User: My target is dihydrofolate reductase, an enzyme of folate metabolism, and my binder is a helical minibinder.

Target sequence: MLVIGIMAVDPKGVIGINNGLPWHYPSELDHFRQVTDKQVIVMGRKTFETMPQDILGNRIPIVFSRDKLNSCFNRGVKCTIISSMQEFLSIQSNWSYPQIFVIGGAQIAHLFLEYNLISEFIMTEIYKPYKGDVYFNLTLLDGWHKTILTKTKDYTICRLTR

Starting binder: QSKKEKKEEMERLMKKARKAQSAVKRAVKNGASDEELLKLAQRWNEVWRQIFSKFGKKGFLKGFKKFQKEMEEEEKRRKQ

The two are predicted to dock like this:
Amino acid sequence: MLVIGIMAVDPKGVIGINNGLPWHYPSELDHFRQVTDKQVIVMGRKTFETMPQDILGNRIPIVFSRDKLNSCFNRGVKCTIISSMQEFLSIQSNWSYPQIFVIGGAQIAHLFLEYNLISEFIMTEIYKPYKGDVYFNLTLLDGWHKTILTKTKDYTICRLTR
Amino acid sequence: QSKKEKKEEMERLMKKARKAQSAVKRAVKNGASDEELLKLAQRWNEVWRQIFSKFGKKGFLKGFKKFQKEMEEEEKRRKQ
């Protein structure tokens, strides 16, 4: 199974502020929608709680949460709640999906990278610096081979492979 | 890198994929530690990453569909 990271970051690794995005780039959000459409998306509880409803409705969410009693019902979507890596590996062992997308937050993305579970990372590099309180550690991608997918006036989208 | 050599390499990697999947499945069933499960999952993902690297996205999807079909057939035989 391929495990694909997908995120947008500023030059210093900022991915969020006050439970939201620091920027407003509708075309970048459309890129995320197109790439993840009808796919399995893996995330932490905070990311799930702040995800736009239209995104959740067209995907298969897998949410890391120690509380199995259920954020999913509060969002009105069907999702899978897992509380351990064992539960994630049980899903992986069922061979149901050729690929899954790890969308964040930072803690979940860092976990999958540190355990060497990410096959490919699709990174949007926002040019403008932003104030933030959630950071992705960009050094975890040091030495990865970078291919430019899209370049705009406001950001570059890259594919990283090793 | 003949077409014959590529076919042989894919079959070798598919054999590795079957072994790696069986190891993860057994470890989950037996209640292995999180550390052991992660190590086995890394091996499973690494085989598919090698298939993707050597054969591209099209070769990867074809190989994964073949793997799924083989596992579904094996599962049916065990239930019958």
């Amino acid at each position: 199974m391929l495990v694909i990271g997908i995120m947008a970051v500023d030059p210093k690794g900022v991915i969020g502020i006050n439970n939201g995005l620091p920027w407003h780039y509708p075309s970048e959000l459309d890129h995320f929608r197109q790439v993840t459409d009808k796919q399995v998306i893996v995330m932490g509880r905070k990311t799930f709680e702040t995800m736009p409803q239209d995104i959740l409705g067209n995907r298969i969410p897998i949410v890391f949460s120690r509380d199995k009693l259920n954020s999913c019902f509060n969002r009105g979507v069907k999702c899978t709640i897992i509380s351990s890596m064992q539960e994630f590996l049980s899903i992986q062992s069922n061979w149901s999906y050729p690929q899954i997308f790890v969308i964040g937050g930072a803690q979940i993305a860092h976990l999958f990278l540190e355990y060497n579970l990410i096959s490919e990372f699709i990174m949007t590099e926002i040019y403008k610096p932003y104030k933030g309180d959630v950071y992705f550690n960009l050094t975890l991608l040091d030495g990865w081979h970078k291919t430019i997918l899209t370049k705009t006036k406001d950001y570059t989208i890259c594919r990283l492979t090793r | 890198q003949s077409k014959k050599e590529k076919k042989e390499e894919m079959e070798r990697l598919m054999k590795k994929a079957r072994k790696a999947q069986s190891a993860v499945k057994r470890a989950v069933k037996n209640g292995a530690s999180d550390e052991e499960l992660l190590k086995l999952a890394q091996r499973w993902n690494e085989v598919w990453r090698q298939i993707f690297s050597k054969f591209g996205k099209k070769g990867f999807l074809k190989g994964f569909k073949k793997f799924q079909k083989e596992m579904e057939e094996e599962e049916k035989r065990r239930k019958q």

Where does it sit?

Model: Its three helices cover a site that includes the target's Met1 and Leu2, the stretch from Gln92 to Pro98, and Tyr115. All structures and outcomes here are model predictions, not experimental results. Each step mutates the binder and is compared with the parent sequence, the best design so far.

User: I'm planning Leu38Tyr in helix 2, where leucine rests against the target's Tyr115 and Leu117. What happens to predicted binding?

Model: It stays about level, so the parent sequence stands. Tyrosine keeps Tyr115 and trades Leu117 for the target's Met85 and Leu89, apparently an even exchange.

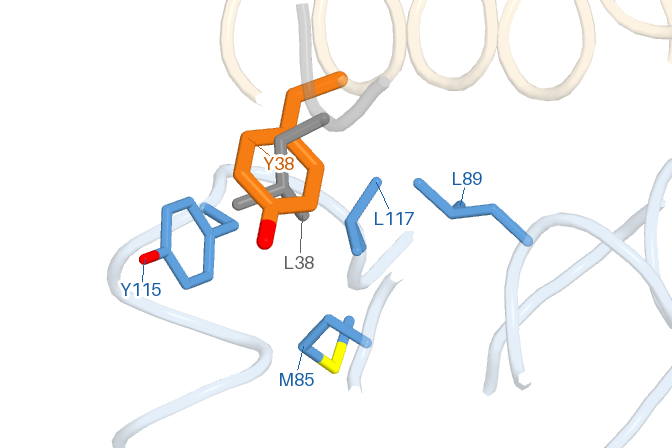
Leu38Tyr, with the old side chain gray, the new one orange, and target Met85, Leu89, Tyr115 and Leu117 blue. Dashes in these pictures mark polar contacts in a single prediction; the description keeps to bonds found in a majority of the models.

User: Does Leu38Ile, replacing that same leucine, strengthen the modelled hold?

Model: Yes, predicted binding strengthens, and this becomes the parent sequence. Isoleucine touches only Tyr115, while binder Val28 gains target Ser90 and binder Gln42 gains target Asn116. Its branched shape may seat the helices better.

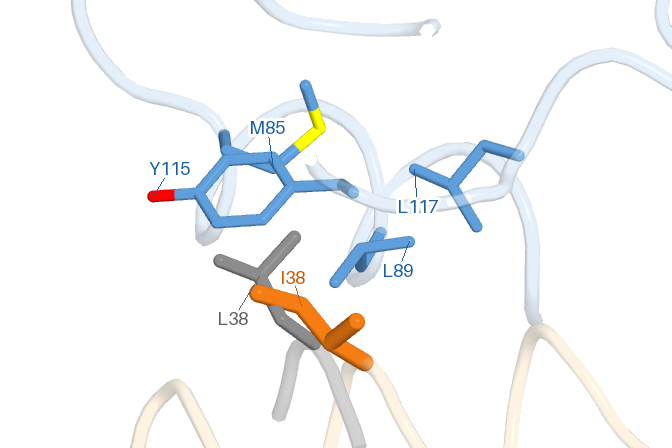
Leu38Ile with target Met85, Leu89, Tyr115 and Leu117.

User: Arg49 in helix 2 grazes the target's Leu2 and Arg162. Would Arg49Gln mature the computed affinity?

Model: No, predicted affinity erodes, so arginine stays. Glutamine packs against the target's Leu2 and Ser119 and removes a positive charge near Arg162, so the contacts don't explain the decline.

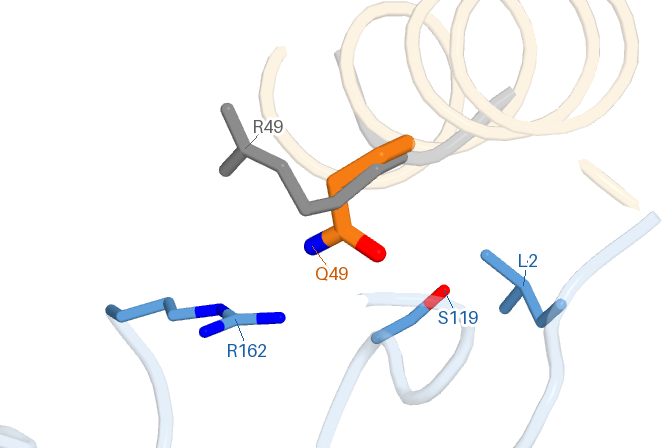
Arg49Gln with target Leu2, Ser119 and Arg162.

User: Would I regret ordering Lys25Arg, Phe52Met, Phe60Val and Phe64Tyr together? On the target, Lys25 brushes Ser93, Phe52 meets Leu2, Phe60 covers Leu2 and Pro98, and Phe64 lies against Tyr97 and Pro98.

Model: Probably; predicted binding gets worse, and none is kept. Arg25 packs against Ser93, Met52 keeps Leu2, and Tyr64 adds hydrogen bonds to the backbone of target Trp95 and Tyr97. Val60 loses Pro98. Giving up two aromatic rings may outweigh the gains, but no mutation is isolated.

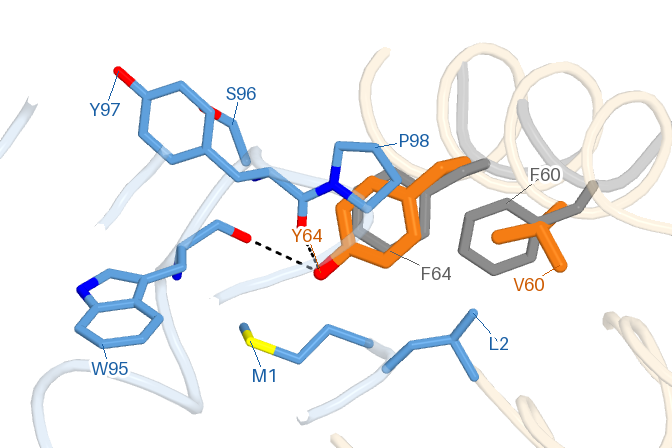
Phe64Tyr and Phe60Val with target Met1, Leu2 and Trp95 through Pro98.

User: Would Lys25Thr, Ala32Gln, Asp34His and Gln68Leu be a step backward? Lys25 skims target Ser93, Ala32 and Asp34 skim target Gln86, and Gln68 hydrogen-bonds to the target's Ser96 backbone.

Model: Yes, predicted binding worsens sharply, with no reliable placement of the binder, so the set is dropped. Leucine's side chain cannot make that hydrogen bond, which is one possible cause.

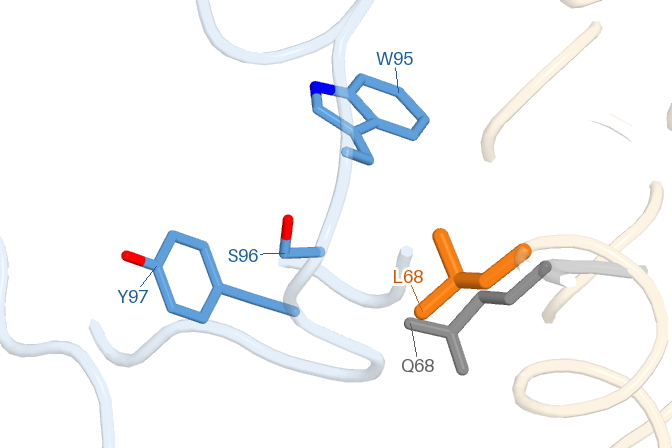
Gln68Leu with target Trp95, Ser96 and Tyr97.

User: What would you anticipate from Phe64Val alone, in helix 3, where the ring meets the target's Tyr97 and Pro98?

Model: A steep predicted decline, with no dependable bound structure. Aromatic rings stack well against proline and other rings, and valine probably cannot fill that role. Phe64 stays.

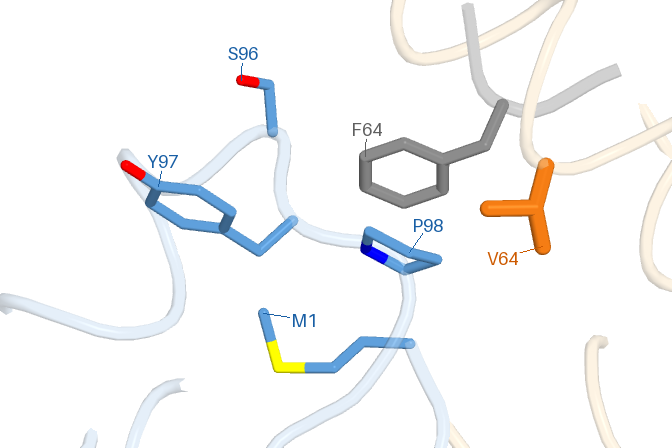
Phe64Val with target Met1, Ser96, Tyr97 and Pro98.

User: Next I'm planning Asp34Tyr, Leu37Thr, Arg49Leu and Phe52Tyr, all in helix 2. On the target, Asp34 grazes Gln86, Leu37 packs against it, Arg49 grazes Leu2 and Arg162, and Phe52 rests on Leu2. What happens?

Model: Predicted binding falls greatly, and the parent sequence stands. The binder's position is too uncertain to read contacts. Making positions 37 and 52 more polar could hurt packing, though any of the four may be responsible.

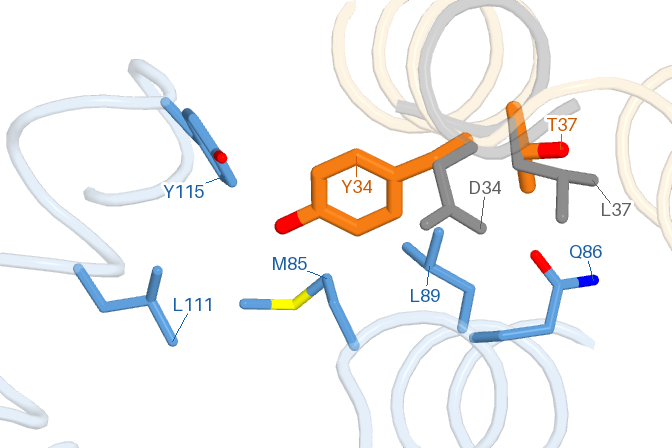
Asp34Tyr and Leu37Thr with target Met85, Gln86, Leu89, Leu111 and Tyr115.

User: Do Glu11Lys, Gln21Asn, Gln42Arg and Trp44Tyr strengthen the modelled hold? Glu11 has no steady partner. Gln21 and Gln42 hydrogen-bond to the target's backbone at Ser93 and Tyr115 respectively, Gln42 also touches Asn116, and Trp44 lies against target Gln92.

Model: Yes, predicted binding strengthens, and all four enter the parent sequence. Asn21 and Arg42 preserve the old contacts, Lys11 still has none, and Tyr44 adds target Met1. The smaller ring may fit better, but the credit belongs to the group.

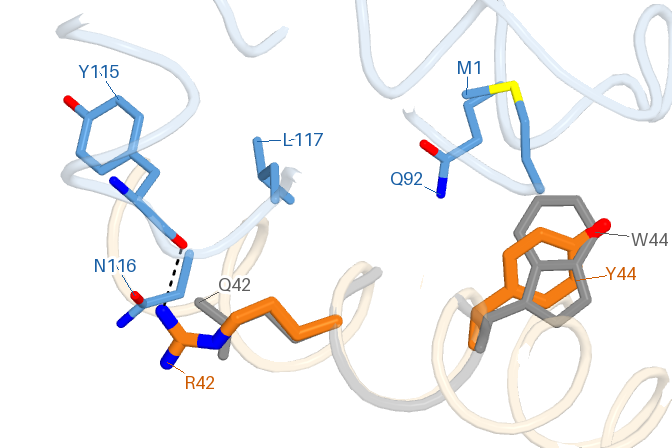
Gln42Arg and Trp44Tyr with target Met1, Gln92, Tyr115, Asn116 and Leu117.

User: Would Arg42Ser be affinity-maturing? Arginine bonds to the target's Tyr115 backbone and leans on Asn116.

Model: No, computed affinity erodes, and Arg42 remains. Serine only brushes target Tyr115, Asn116 and Leu117, and is probably too short for the hydrogen bond.

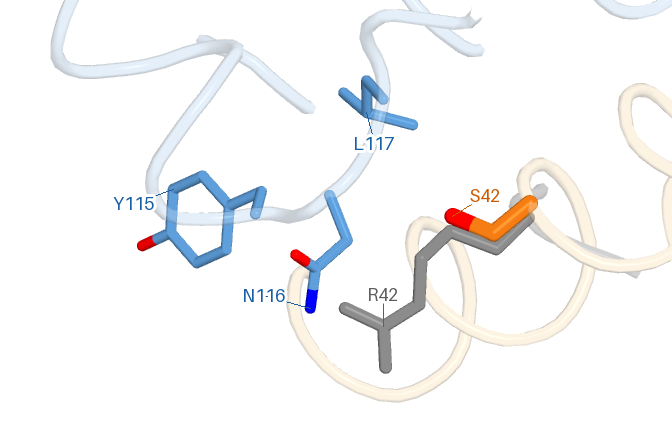
Arg42Ser with target Tyr115, Asn116 and Leu117.

User: Would I regret Lys25Leu, Leu37Lys, Phe64Tyr and Glu72Asp? On the target, Lys25 skims Ser93 through Trp95, Leu37 packs against Gln86, Phe64 contacts Trp95, Tyr97 and Pro98, and Glu72 grazes Trp95.

Model: Probably; predicted binding is far worse, so none carries forward. No trustworthy complex emerges to show why. Tyr64 has now appeared in two poorer variants, but never alone.

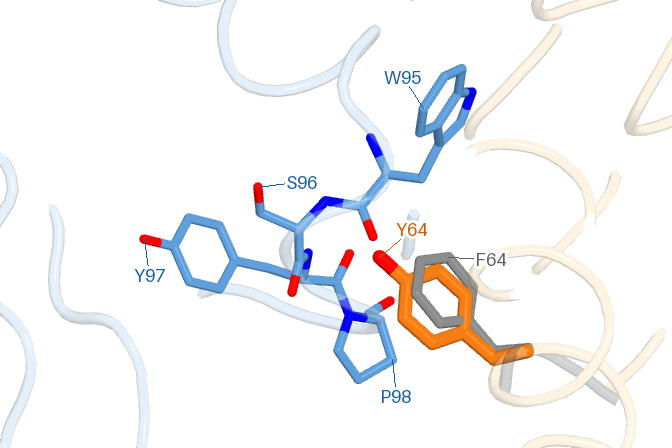
Phe64Tyr laid onto the earlier design's pose, with target Trp95 through Pro98.

User: Would Arg42Glu be a step backward? It reverses the charge beside the target's Tyr115 backbone and Asn116.

Model: Yes, modelled binding worsens, so arginine stays. Glutamate merely grazes target Asn116 and Leu117. Binder Arg49 gains target Leu2 and Ser119, but binder Trp48 loses target Met1. Unlike glutamine and arginine, charged glutamate cannot donate a hydrogen bond to a backbone carbonyl, which may explain the loss.

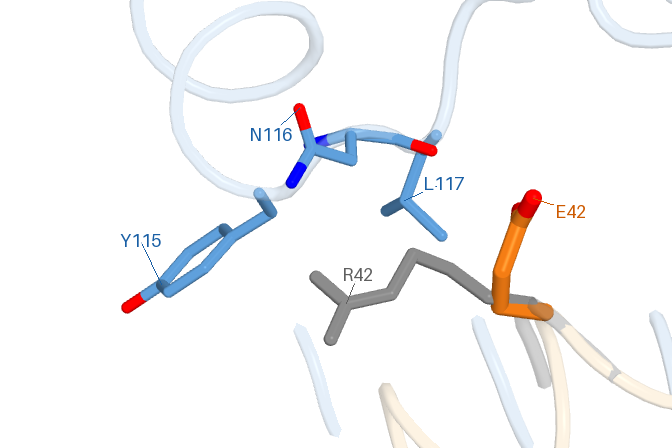
Arg42Glu with target Tyr115, Asn116 and Leu117.

User: Asn45 in helix 2 hydrogen-bonds to the target's Met1 backbone and Gln92. What would you anticipate from Asn45His?

Model: A large predicted decline, so Asn45 is retained. Histidine keeps both bonds and adds packing with target Met1, Gln92 and Leu117. However, binder Tyr44 and Trp48 lose Met1, and binder Ile38 loses target Met85. The bulkier ring may wedge its neighbors away.

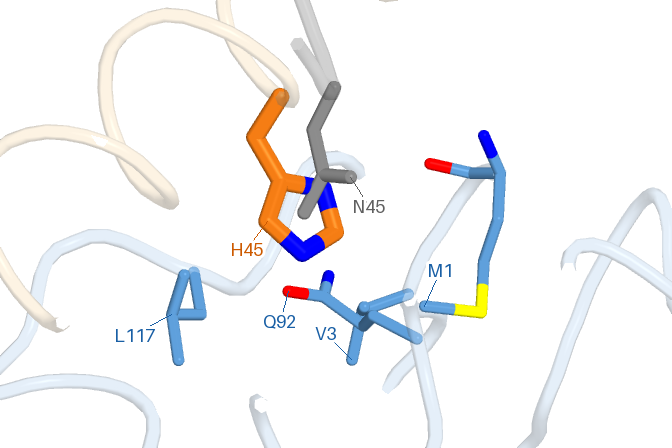
Asn45His with target Met1, Val3, Gln92 and Leu117.

User: I'm planning Gly31Tyr, Leu61Met, Phe64Ala and Glu72Lys. On the target, loop residue Gly31 brushes Gln86, Leu61 touches Pro98, Phe64 spans Trp95, Tyr97 and Pro98, and Glu72 brushes Trp95. What happens?

Model: Predicted binding drops a long way, and the set is discarded. Tyr31 and Lys72 have no steady partners, Met61 keeps Pro98, and Ala64 reaches only Pro98. Binder Phe67 and Gln68 lose contacts with Trp95 and pack against target Ser96. Losing the ring is a plausible cause, given Phe64Val, though it isn't isolated here.

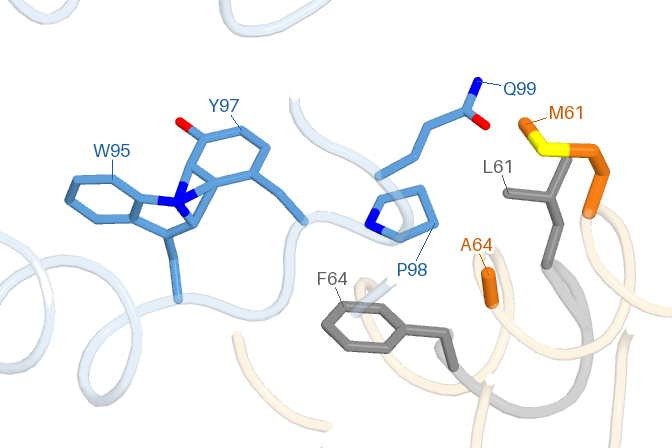
Phe64Ala and Leu61Met with target Trp95, Tyr97, Pro98 and Gln99.

User: Does Phe64Ile alone, replacing the ring against target Trp95, Tyr97 and Pro98, strengthen the modelled hold?

Model: No, predicted binding is much weaker, with no credible docking, so Phe64 stays. Hydrophobicity alone seems insufficient, and the flat ring likely matters.

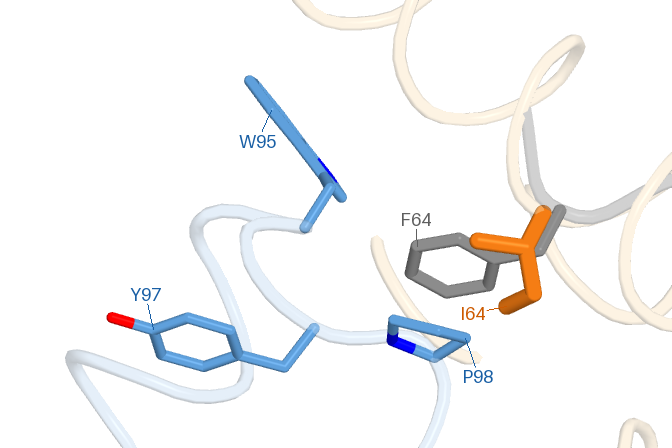
Phe64Ile laid onto the earlier design's pose, with target Trp95, Tyr97 and Pro98.

User: Would Lys25Leu, Arg42Phe, Arg49Tyr and Leu61Val mature affinity? On the target, Lys25 skims Ser93 through Trp95, Arg42 engages Tyr115 and Asn116, Arg49 grazes Leu2 and Ser119, and Leu61 meets Pro98.

Model: No, computed affinity erodes severely, and the parent sequence stands. The binder finds no convincing position. Phe42 lacks a side-chain hydrogen-bond donor, but the other mutations may also contribute.

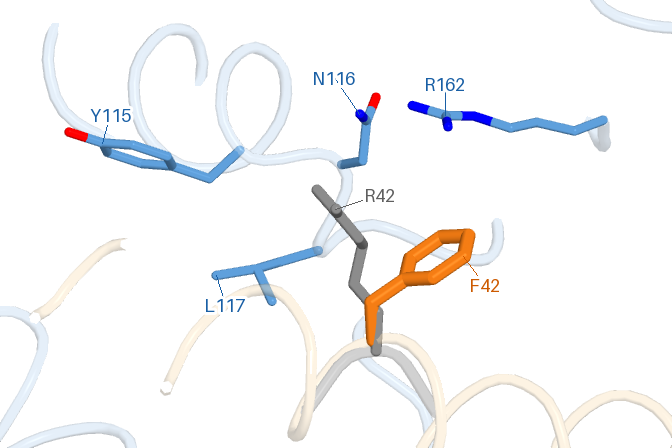
Arg42Phe with target Tyr115, Asn116, Leu117 and Arg162.

User: Would I regret Val28Ile in helix 1, where valine sits against the target's Ser90?

Model: No, predicted binding improves, and it joins the parent sequence. Isoleucine keeps Ser90, and binder Asn45 gains packing with target Met1. The extra carbon may make the fit snugger.

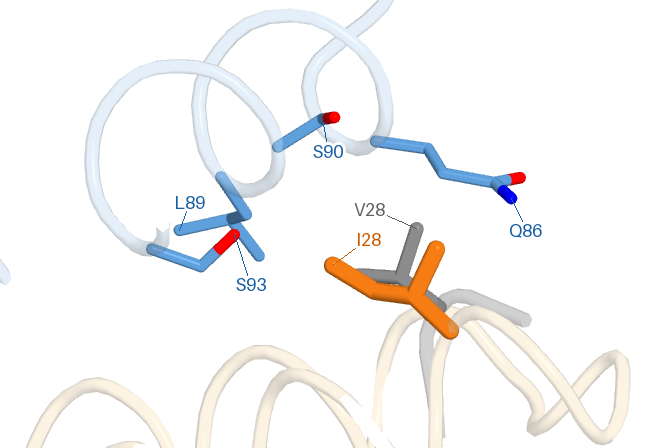
Val28Ile with target Gln86, Leu89, Ser90 and Ser93.

User: Which design is best overall?

Model: That last one, carrying Glu11Lys, Gln21Asn, Val28Ile, Leu38Ile, Gln42Arg and Trp44Tyr. It is predicted to bind far better than the starting design, with a confidently modelled interface.

Final binder: QSKKEKKEEMKRLMKKARKANSAVKRAIKNGASDEELIKLARRYNEVWRQIFSKFGKKGFLKGFKKFQKEMEEEEKRRKQ

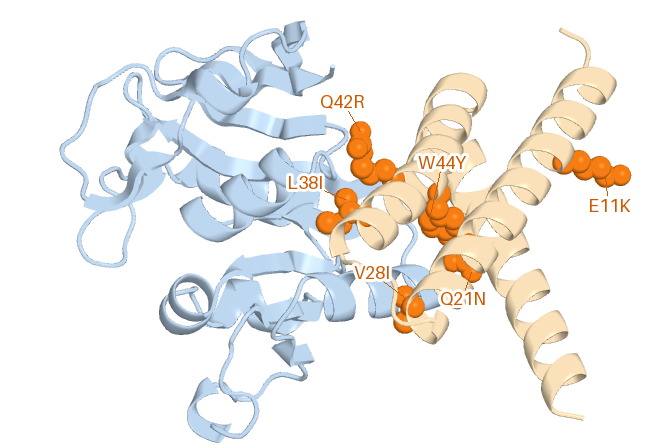
The final complex, with the target pale blue, the binder pale orange, and side chains that differ from the start as orange spheres.

User: So what does this target want from a binder?

Model: The predictions favor phenylalanine at binder position 64, against the target's Trp95, Tyr97 and Pro98. Around it, binder Phe52, Phe60, Leu61, Phe67 and Met71 cover the hydrophobic surface of target Leu2, Pro98 and Trp95, while binder Gln68 bonds to the backbone, though none of these is tested alone.

They also favor isoleucine at 28 and 38, against target Ser90 and target Met85 and Tyr115 respectively. Position 45 suits a compact asparagine bonding to target Met1 and Gln92, with aromatic neighbors at 44 and 48. Position 42 suits a long polar side chain such as arginine, although the final model shows only its packing against target Asn116. Position 49 prefers arginine to glutamine.

The predictions argue against aliphatic residues at 64, histidine at 45, and serine or glutamate at 42. They also caution against chasing extra contacts at one position when its neighbors lose theirs.